Changing a minibinder against a DUF4704 domain-containing protein

The target is a DUF4704 domain-containing protein from Euteleostomi, possibly a single domain of it.

Target sequence: MILTMQDENIHDVLQLLVALMSEHPASMIPAFDQRNGIRVIYKLLASKSESIWVQALKVLGYFLKHLGHKRKVEIMHTHSLFTLLGERLMLHTNTVTVTTYNTLYEILTEQVCTQVVHKPHPEPDSTVKIQNPMILKVVATLLKNSTPSAELMEVRRLFLSDMIKLFSNSRENRR

Starting binder sequence: GIKEIMAPILEKAKKADSLEDLYEYIEEQIEEVKKQGGEESEKIVKLLKNRLRLLKIFLGESEEDLDDFFNN

In silico complex, binder last:
């Protein structure tokens, strides 16, 4: 996907925002929440540029990882966060990639990183847990409605493999 | 170019004590580039100013929103 000049501006600023949230979550996450930054993320998820919606998802991932539990529950009830996320991602059913799935996996497990990963992510080890389970419905709906392709089939295999491993981890850790 | 200037700005974002420190650092970078002069420097200044403006929009420190940014 080719970036326009405005996309490059947005991309660089999103990288700065991810860095701020990664390194200074105690101050940046409440400030972002108070300033209703999630509305900006919803707008950016509609971008035609994968690099932009992936960076927006990274911001969302860091936001959710560092948000207090009580506030996270409030946002999911009052803002319908994952419903709106799913609706926005339906705009991209013709272009679902391993890169986009990796970023949704990071939100699902809160295994966030600042780097965009374009290859299949490593298999989760036994410590990786499902942290945002409503992402499962988002991914499942996205994959069900996406245009068939070789890359979509790879994403489906990754998703199934991840689910098997992550649910196995949950069963083991109940003990 | 712009990439070379953005790299230290990104490192500053990781180390900054506050948003004000980051904004001041970006403004200092803009002034450094202005001192070099020329058409390339003027393009980089404009790009940096737009990035600072966008950052403030994302953090809710501007009354301007994304639609205003793209229309202006």

All structures and binding effects here are computed predictions that only experiments could confirm.

Problem 1. The template is the best binder so far, initially the starting sequence. Is complex formation predicted to be favoured or disfavoured by changing its Leu47 to Val?

Solution. Neither. Leu47, in the binder's third helix, rests against target Met5, while the shorter Val only grazes target Asn9. The Met5 contact seems dispensable here. The template stays.

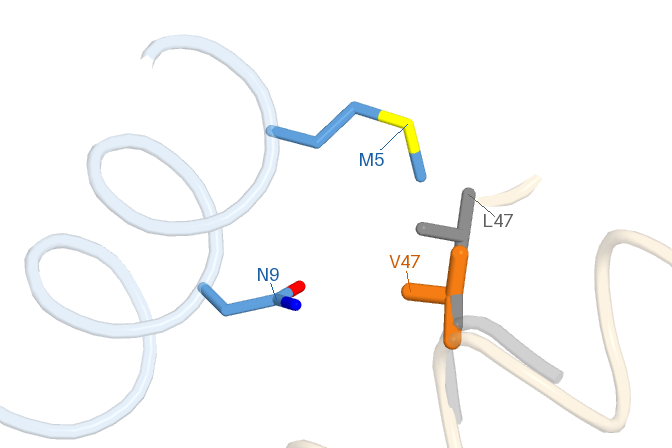
Leu47 to Val near target Met5 and Asn9, with the old side chain gray, the new one orange and target residues blue. In every panel, a dashed line is a polar contact in that particular model; the discussion ignores those that don't recur across predictions.

Problem 2. Tag the binder's Leu54 to Phe mutant as predicted better, worse or tied.

Solution. Worse. Both side chains reach from the third helix to target Asn9, Ile10 and Val13. The contacts do not explain the loss, though the rigid ring may fit less comfortably. Leu54 stays.

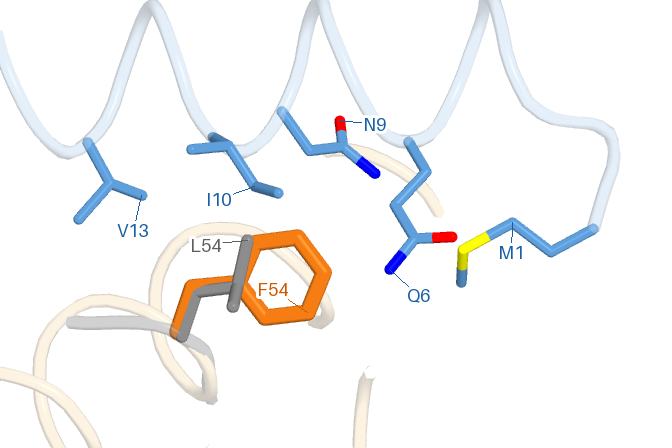
Leu54 to Phe beside target Asn9, Ile10 and Val13.

Problem 3. True or false: Ile5 to Val with Ser41 to Ala makes a weaker predicted binder.

Solution. False; predicted binding barely shifts. These positions, in the binder's first and third helices, make no lasting contact with the target before or after. Neither change is kept.

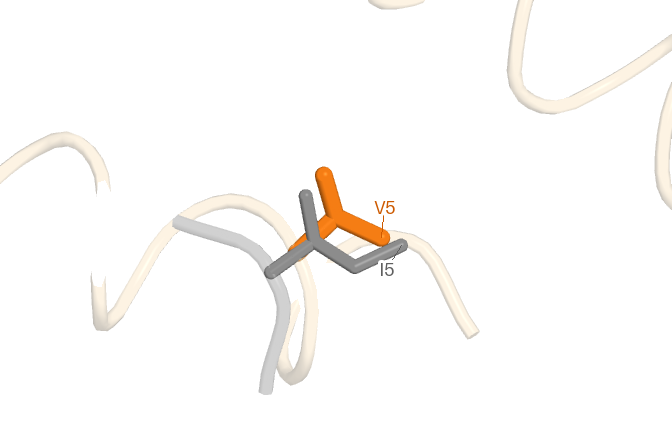
Ile5 to Val, with no target residue close enough to draw.

Problem 4. Judge the binder's Phe70 to Leu mutant: does predicted binding drop?

Solution. No, it climbs. Phe70, in the fourth helix, lies against target Gln6 and Ile10, which Leu only brushes. Lighter contact does not itself explain a gain; perhaps the ring is awkwardly large here. Leu70 enters the template.

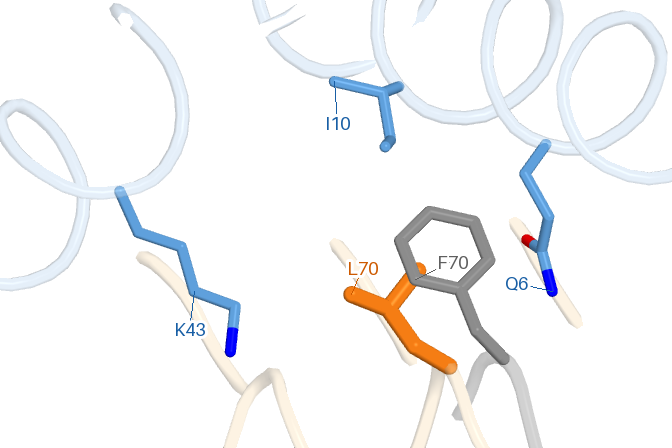
Phe70 to Leu near target Gln6 and Ile10.

Problem 5. Sort Arg51 to His by prediction: stronger binder, weaker binder or no change.

Solution. Much stronger. Arg51, in the binder's third helix, contacts target Asn9, Asp12 and Val13, with a hydrogen bond to Asn9 and a salt bridge to Asp12. His keeps these neighbours and hydrogen-bonds to both Asn9 and Asp12, while binder Lys46 and Leu47 gain contact with target Met5. A compact polar ring may suit this setting better than a long, flexible chain. His51 is carried forward.

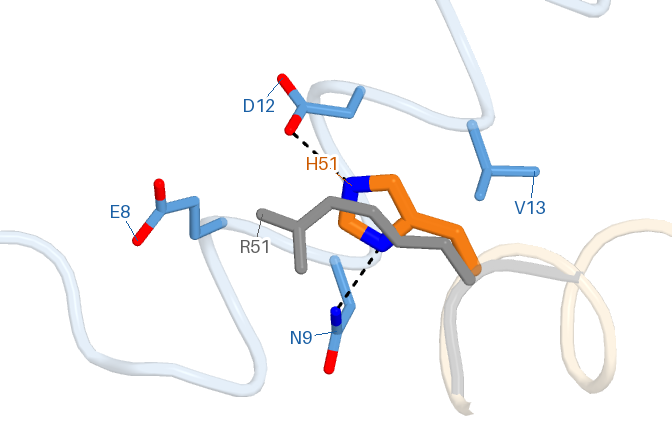
Arg51 to His beside target Asn9, Asp12 and Val13.

Problem 6. Is complex formation predicted to be favoured or disfavoured by the binder's Phe69 to Trp?

Solution. Disfavoured. In the fourth helix, Phe69 touches target Asn9. Trp also reaches target Gln6 and Ile10, but binder Leu66 loses target Lys43, so the bigger ring may displace its own helix. Phe69 stays.

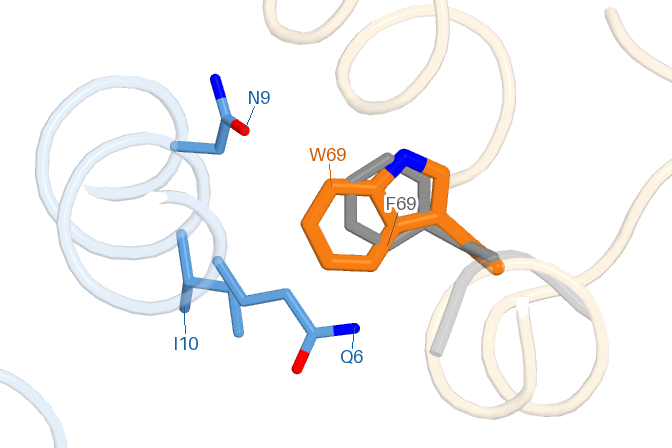
Phe69 to Trp beside target Gln6, Asn9 and Ile10.

Problem 7. Tag the binder's Asn50 to Ala mutant as predicted better, worse or tied.

Solution. Far worse. Either residue only skims target Asn9 from the third helix, so direct contact explains little. Binder Leu10, Lys46 and Leu47 lose hold of target Gln15, Met5 and Glu8 respectively, hinting that Asn50 helps position this template. It is retained.

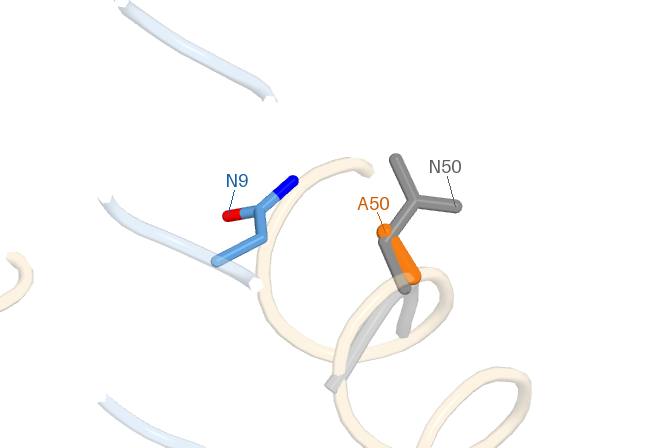
Asn50 to Ala near target Asn9.

Problem 8. True or false: Leu47 to Ala with Asp67 to Ser makes a weaker predicted binder.

Solution. True, much weaker. Binder Leu47 now touches target Met5 and Glu8 and has a backbone hydrogen bond to target Asn9, whereas Ala merely grazes Asn9. In the fourth helix, uncharged Ser gives up Asp67's salt bridge to target Lys43. Either loss could be responsible, and neither change is kept.

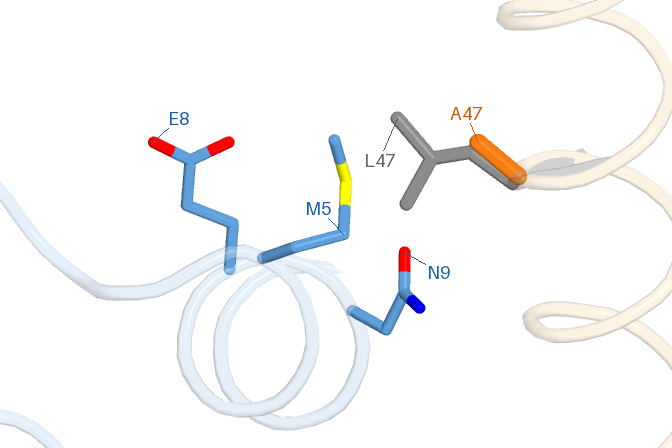
Leu47 to Ala near target Met5, Glu8 and Asn9.

Problem 9. Judge the binder mutant combining Ile9 to Phe and Leu22 to Val: does predicted binding drop?

Solution. Yes, sharply. Position 9, in the first helix, still meets target Leu16, and position 22, in the second, still meets target Leu20. However, binder Met6 loses target Asp12 and Leu16, and binder Leu10 loses target Gln15. The altered sizes may unseat the first helix, though neither change can be singled out. The template stays.

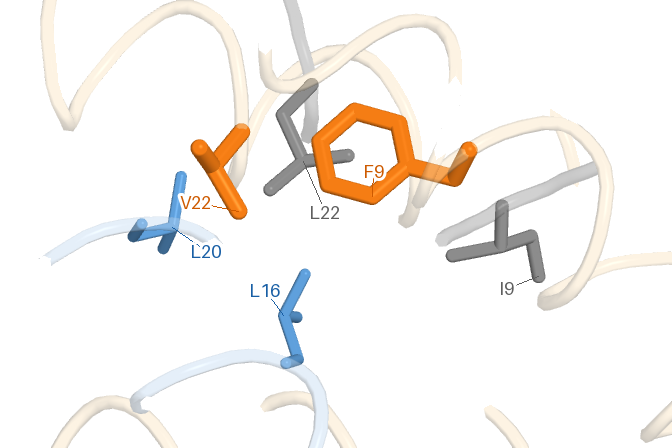
Leu22 to Val and Ile9 to Phe beside target Leu16 and Leu20.

Problem 10. Sort Ile57 to Trp by prediction: stronger binder, weaker binder or no change.

Solution. No real change. This third-helix binder position keeps its backbone hydrogen bond to target Arg35, and the ring adds contact with target Arg35 and Val40. Losses elsewhere, including binder Phe58's contact with target Leu14, may offset that. Ile57 stays.

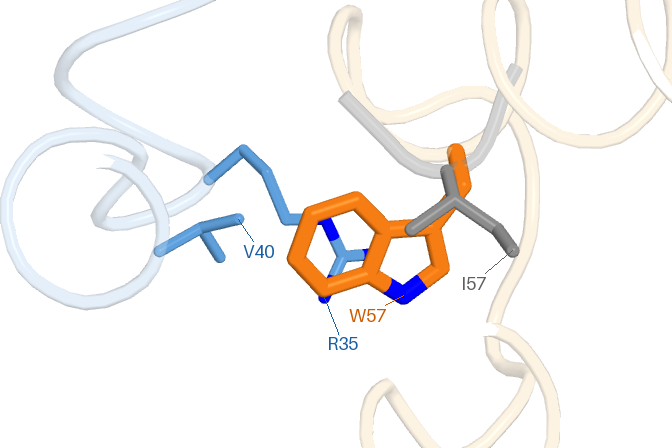
Ile57 to Trp beside target Arg35 and Val40.

Problem 11. Is complex formation predicted to be favoured or disfavoured by the binder's Leu47 to Lys with Leu66 to Phe?

Solution. Neither. Lys trades Leu47's contacts for a salt bridge to target Glu8. In the fourth helix, Leu66 touches target Lys43 and Leu44, while Phe touches target Ile10, Val40 and Leu44. The exchanges may be even or may cancel each other. The template stays.

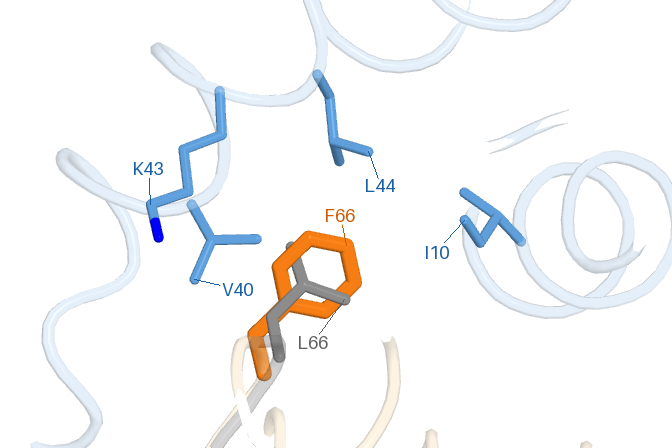
Leu66 to Phe among target Ile10, Val40, Lys43 and Leu44.

Problem 12. Tag the binder's Leu54 to Glu mutant as predicted better, worse or tied.

Solution. Far worse. Of Leu's target partners Asn9, Ile10 and Val13, Glu keeps only Val13. A charge is probably costly on this largely nonpolar patch, and it covers the patch less well. Leu54 stays.

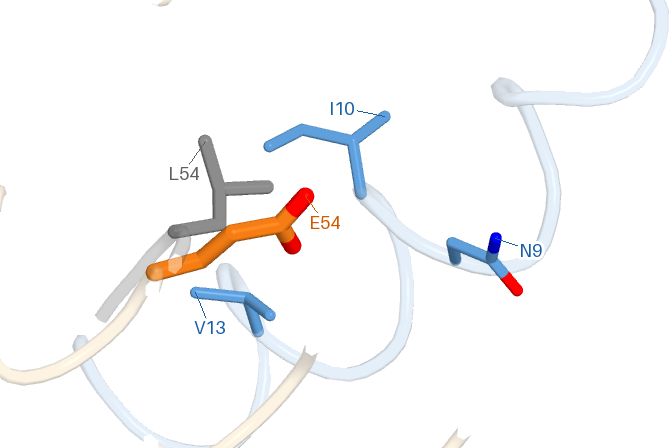
Leu54 to Glu near target Asn9, Ile10 and Val13.

Problem 13. True or false: Phe58 to Val with Leu59 to Val makes a weaker predicted binder.

Solution. False; predicted binding hardly moves. Late in the binder's third helix, Val58 keeps target Val13, Leu14 and Val40 but loses Leu17 and Phe32. Val59 gives up Leu's firm contact with target Leu17 and Met28. The tie is surprising, although binder Ala13 and Leu55 newly meet target Leu16 and may compensate. Neither change is kept.

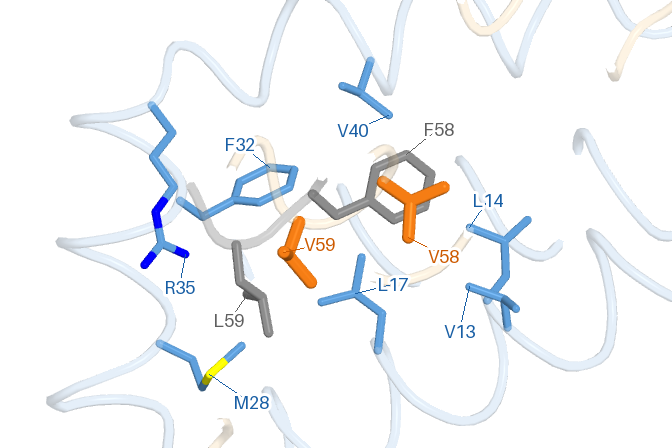
Phe58 to Val and Leu59 to Val near target Val13, Leu17, Met28, Phe32 and Val40.

Problem 14. Judge the binder's Leu54 to Val mutant: does predicted binding drop?

Solution. Yes, steeply. Like Glu, Val retains target Val13 but loses Asn9 and Ile10. With Phe also worse, being nonpolar is apparently not enough: the site seems to need leucine's reach and shape. The template stays.

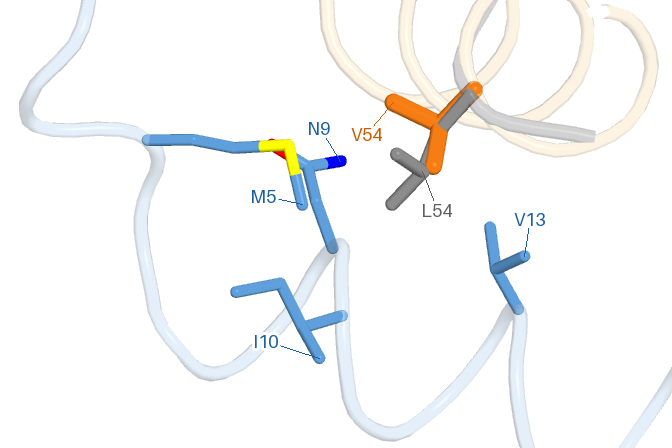
Leu54 to Val near target Asn9, Ile10 and Val13.

Problem 15. Sort His51 to Ser by prediction: stronger binder, weaker binder or no change.

Solution. Much weaker. The binder loses histidine's hydrogen bonds to target Asn9 and Asp12, and Ser only brushes target Val13 and Leu16. Although polar, it is probably too short to reach those bonding partners. His51 stays.

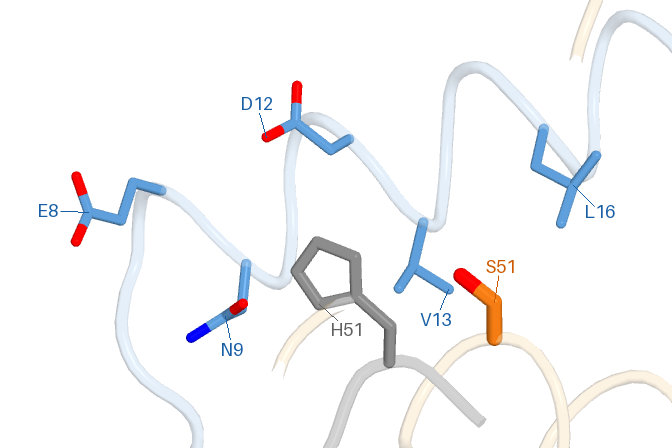
His51 to Ser near target Asn9, Asp12, Val13 and Leu16.

Problem 16. Is complex formation predicted to be favoured or disfavoured by the binder's Leu47 to Arg with Leu59 to Phe?

Solution. Favoured. Arg gives up Leu's contact with target Met5 but forms salt bridges to target Glu8 and Asp12. Phe59 keeps target Leu17 and Met28 and adds Ala31 and Phe32. A positive charge suits the acidic patch and a ring suits the nonpolar one, but the credit cannot be divided. Both enter the template.

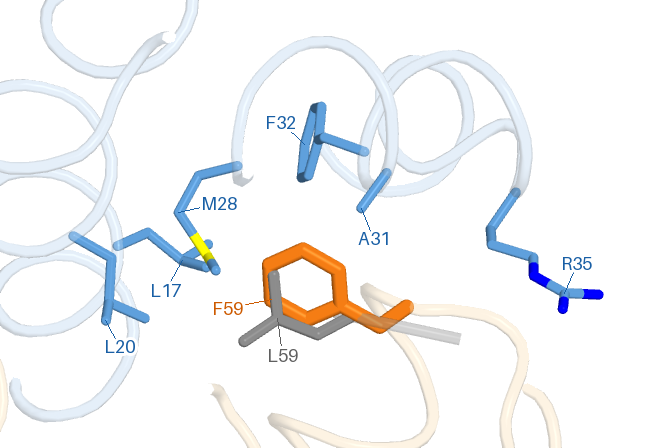
Leu59 to Phe among target Leu17, Met28, Ala31 and Phe32.

Problem 17. Tag the binder mutant combining Asn50 to Ala and His51 to Arg as predicted better, worse or tied.

Solution. Tied. Ala loosens the contact Asn50 now makes with target Asn9. Arg51 hydrogen-bonds to that Asn9 and replaces histidine's hydrogen bond to target Asp12 with a salt bridge, while binder Arg47 loses its own bridge there. Ala50 and Arg51 each did much worse than Asn and His earlier, so their effects seem to depend on each other or on the newer template. Neither is kept.

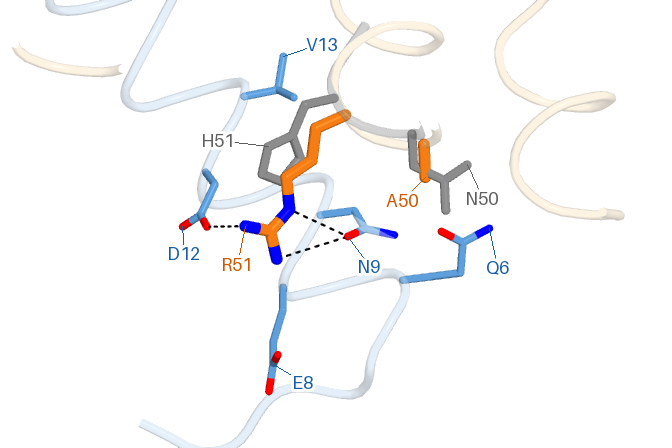
His51 to Arg and Asn50 to Ala near target Asn9, Asp12 and Val13.

Problem 18. True or false: Ala16 to Arg with Phe59 to Trp makes a weaker predicted binder.

Solution. False; predicted binding stays about level. Binder loop position 16 hydrogen-bonds to target His24 through its backbone, which either residue can supply. Trp59 keeps Phe's partners and adds target Leu20, yet the pair brings no clear benefit. The template stays.

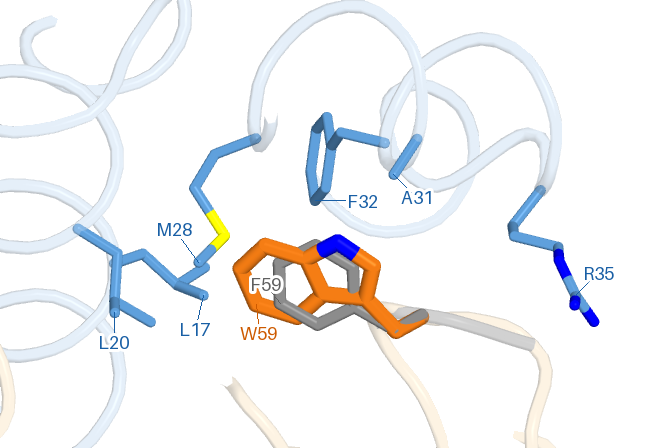
Phe59 to Trp among target Leu17, Leu20, Met28, Ala31 and Phe32.

The best design carries Leu47 to Arg, Arg51 to His, Leu59 to Phe and Phe70 to Leu. It is predicted to bind far better than the start, with a confidently modelled interface.

Final binder sequence: GIKEIMAPILEKAKKADSLEDLYEYIEEQIEEVKKQGGEESEKIVKRLKNHLRLLKIFFGESEEDLDDFLNN

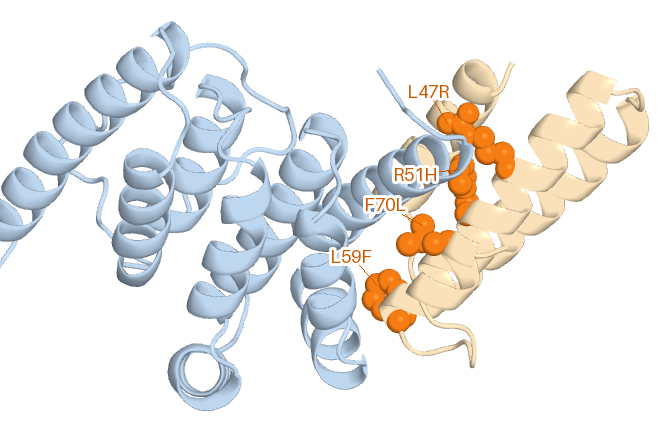
The final complex, with the target pale blue, the binder pale orange and the changed side chains as orange spheres.

Against this target, the predictions favour a binder whose third helix carries both polar and nonpolar contacts. Facing target Glu8, Asn9 and Asp12, they favour a hydrogen-bonding His51, with Asn50 beside it and a positive Arg47. Over target Ile10 and Val13, they favour Leu54 above shorter, aromatic or acidic replacements. Phe58 and Phe59 cover the nonpolar surface around target Leu17, Met28, Phe32 and Val40, although an earlier template tolerates Val at both. Arg47 and Phe59 are supported only as a pair.

Around this centre, the predictions favour keeping binder Ile9 and Leu22 against target Leu16 and Leu20, and Asp67 opposite target Lys43, though that evidence also comes from paired changes. They prefer Leu to Phe at binder position 70, and argue against Ser at 51, Trp at 69 and adding bulk simply to touch more of the target.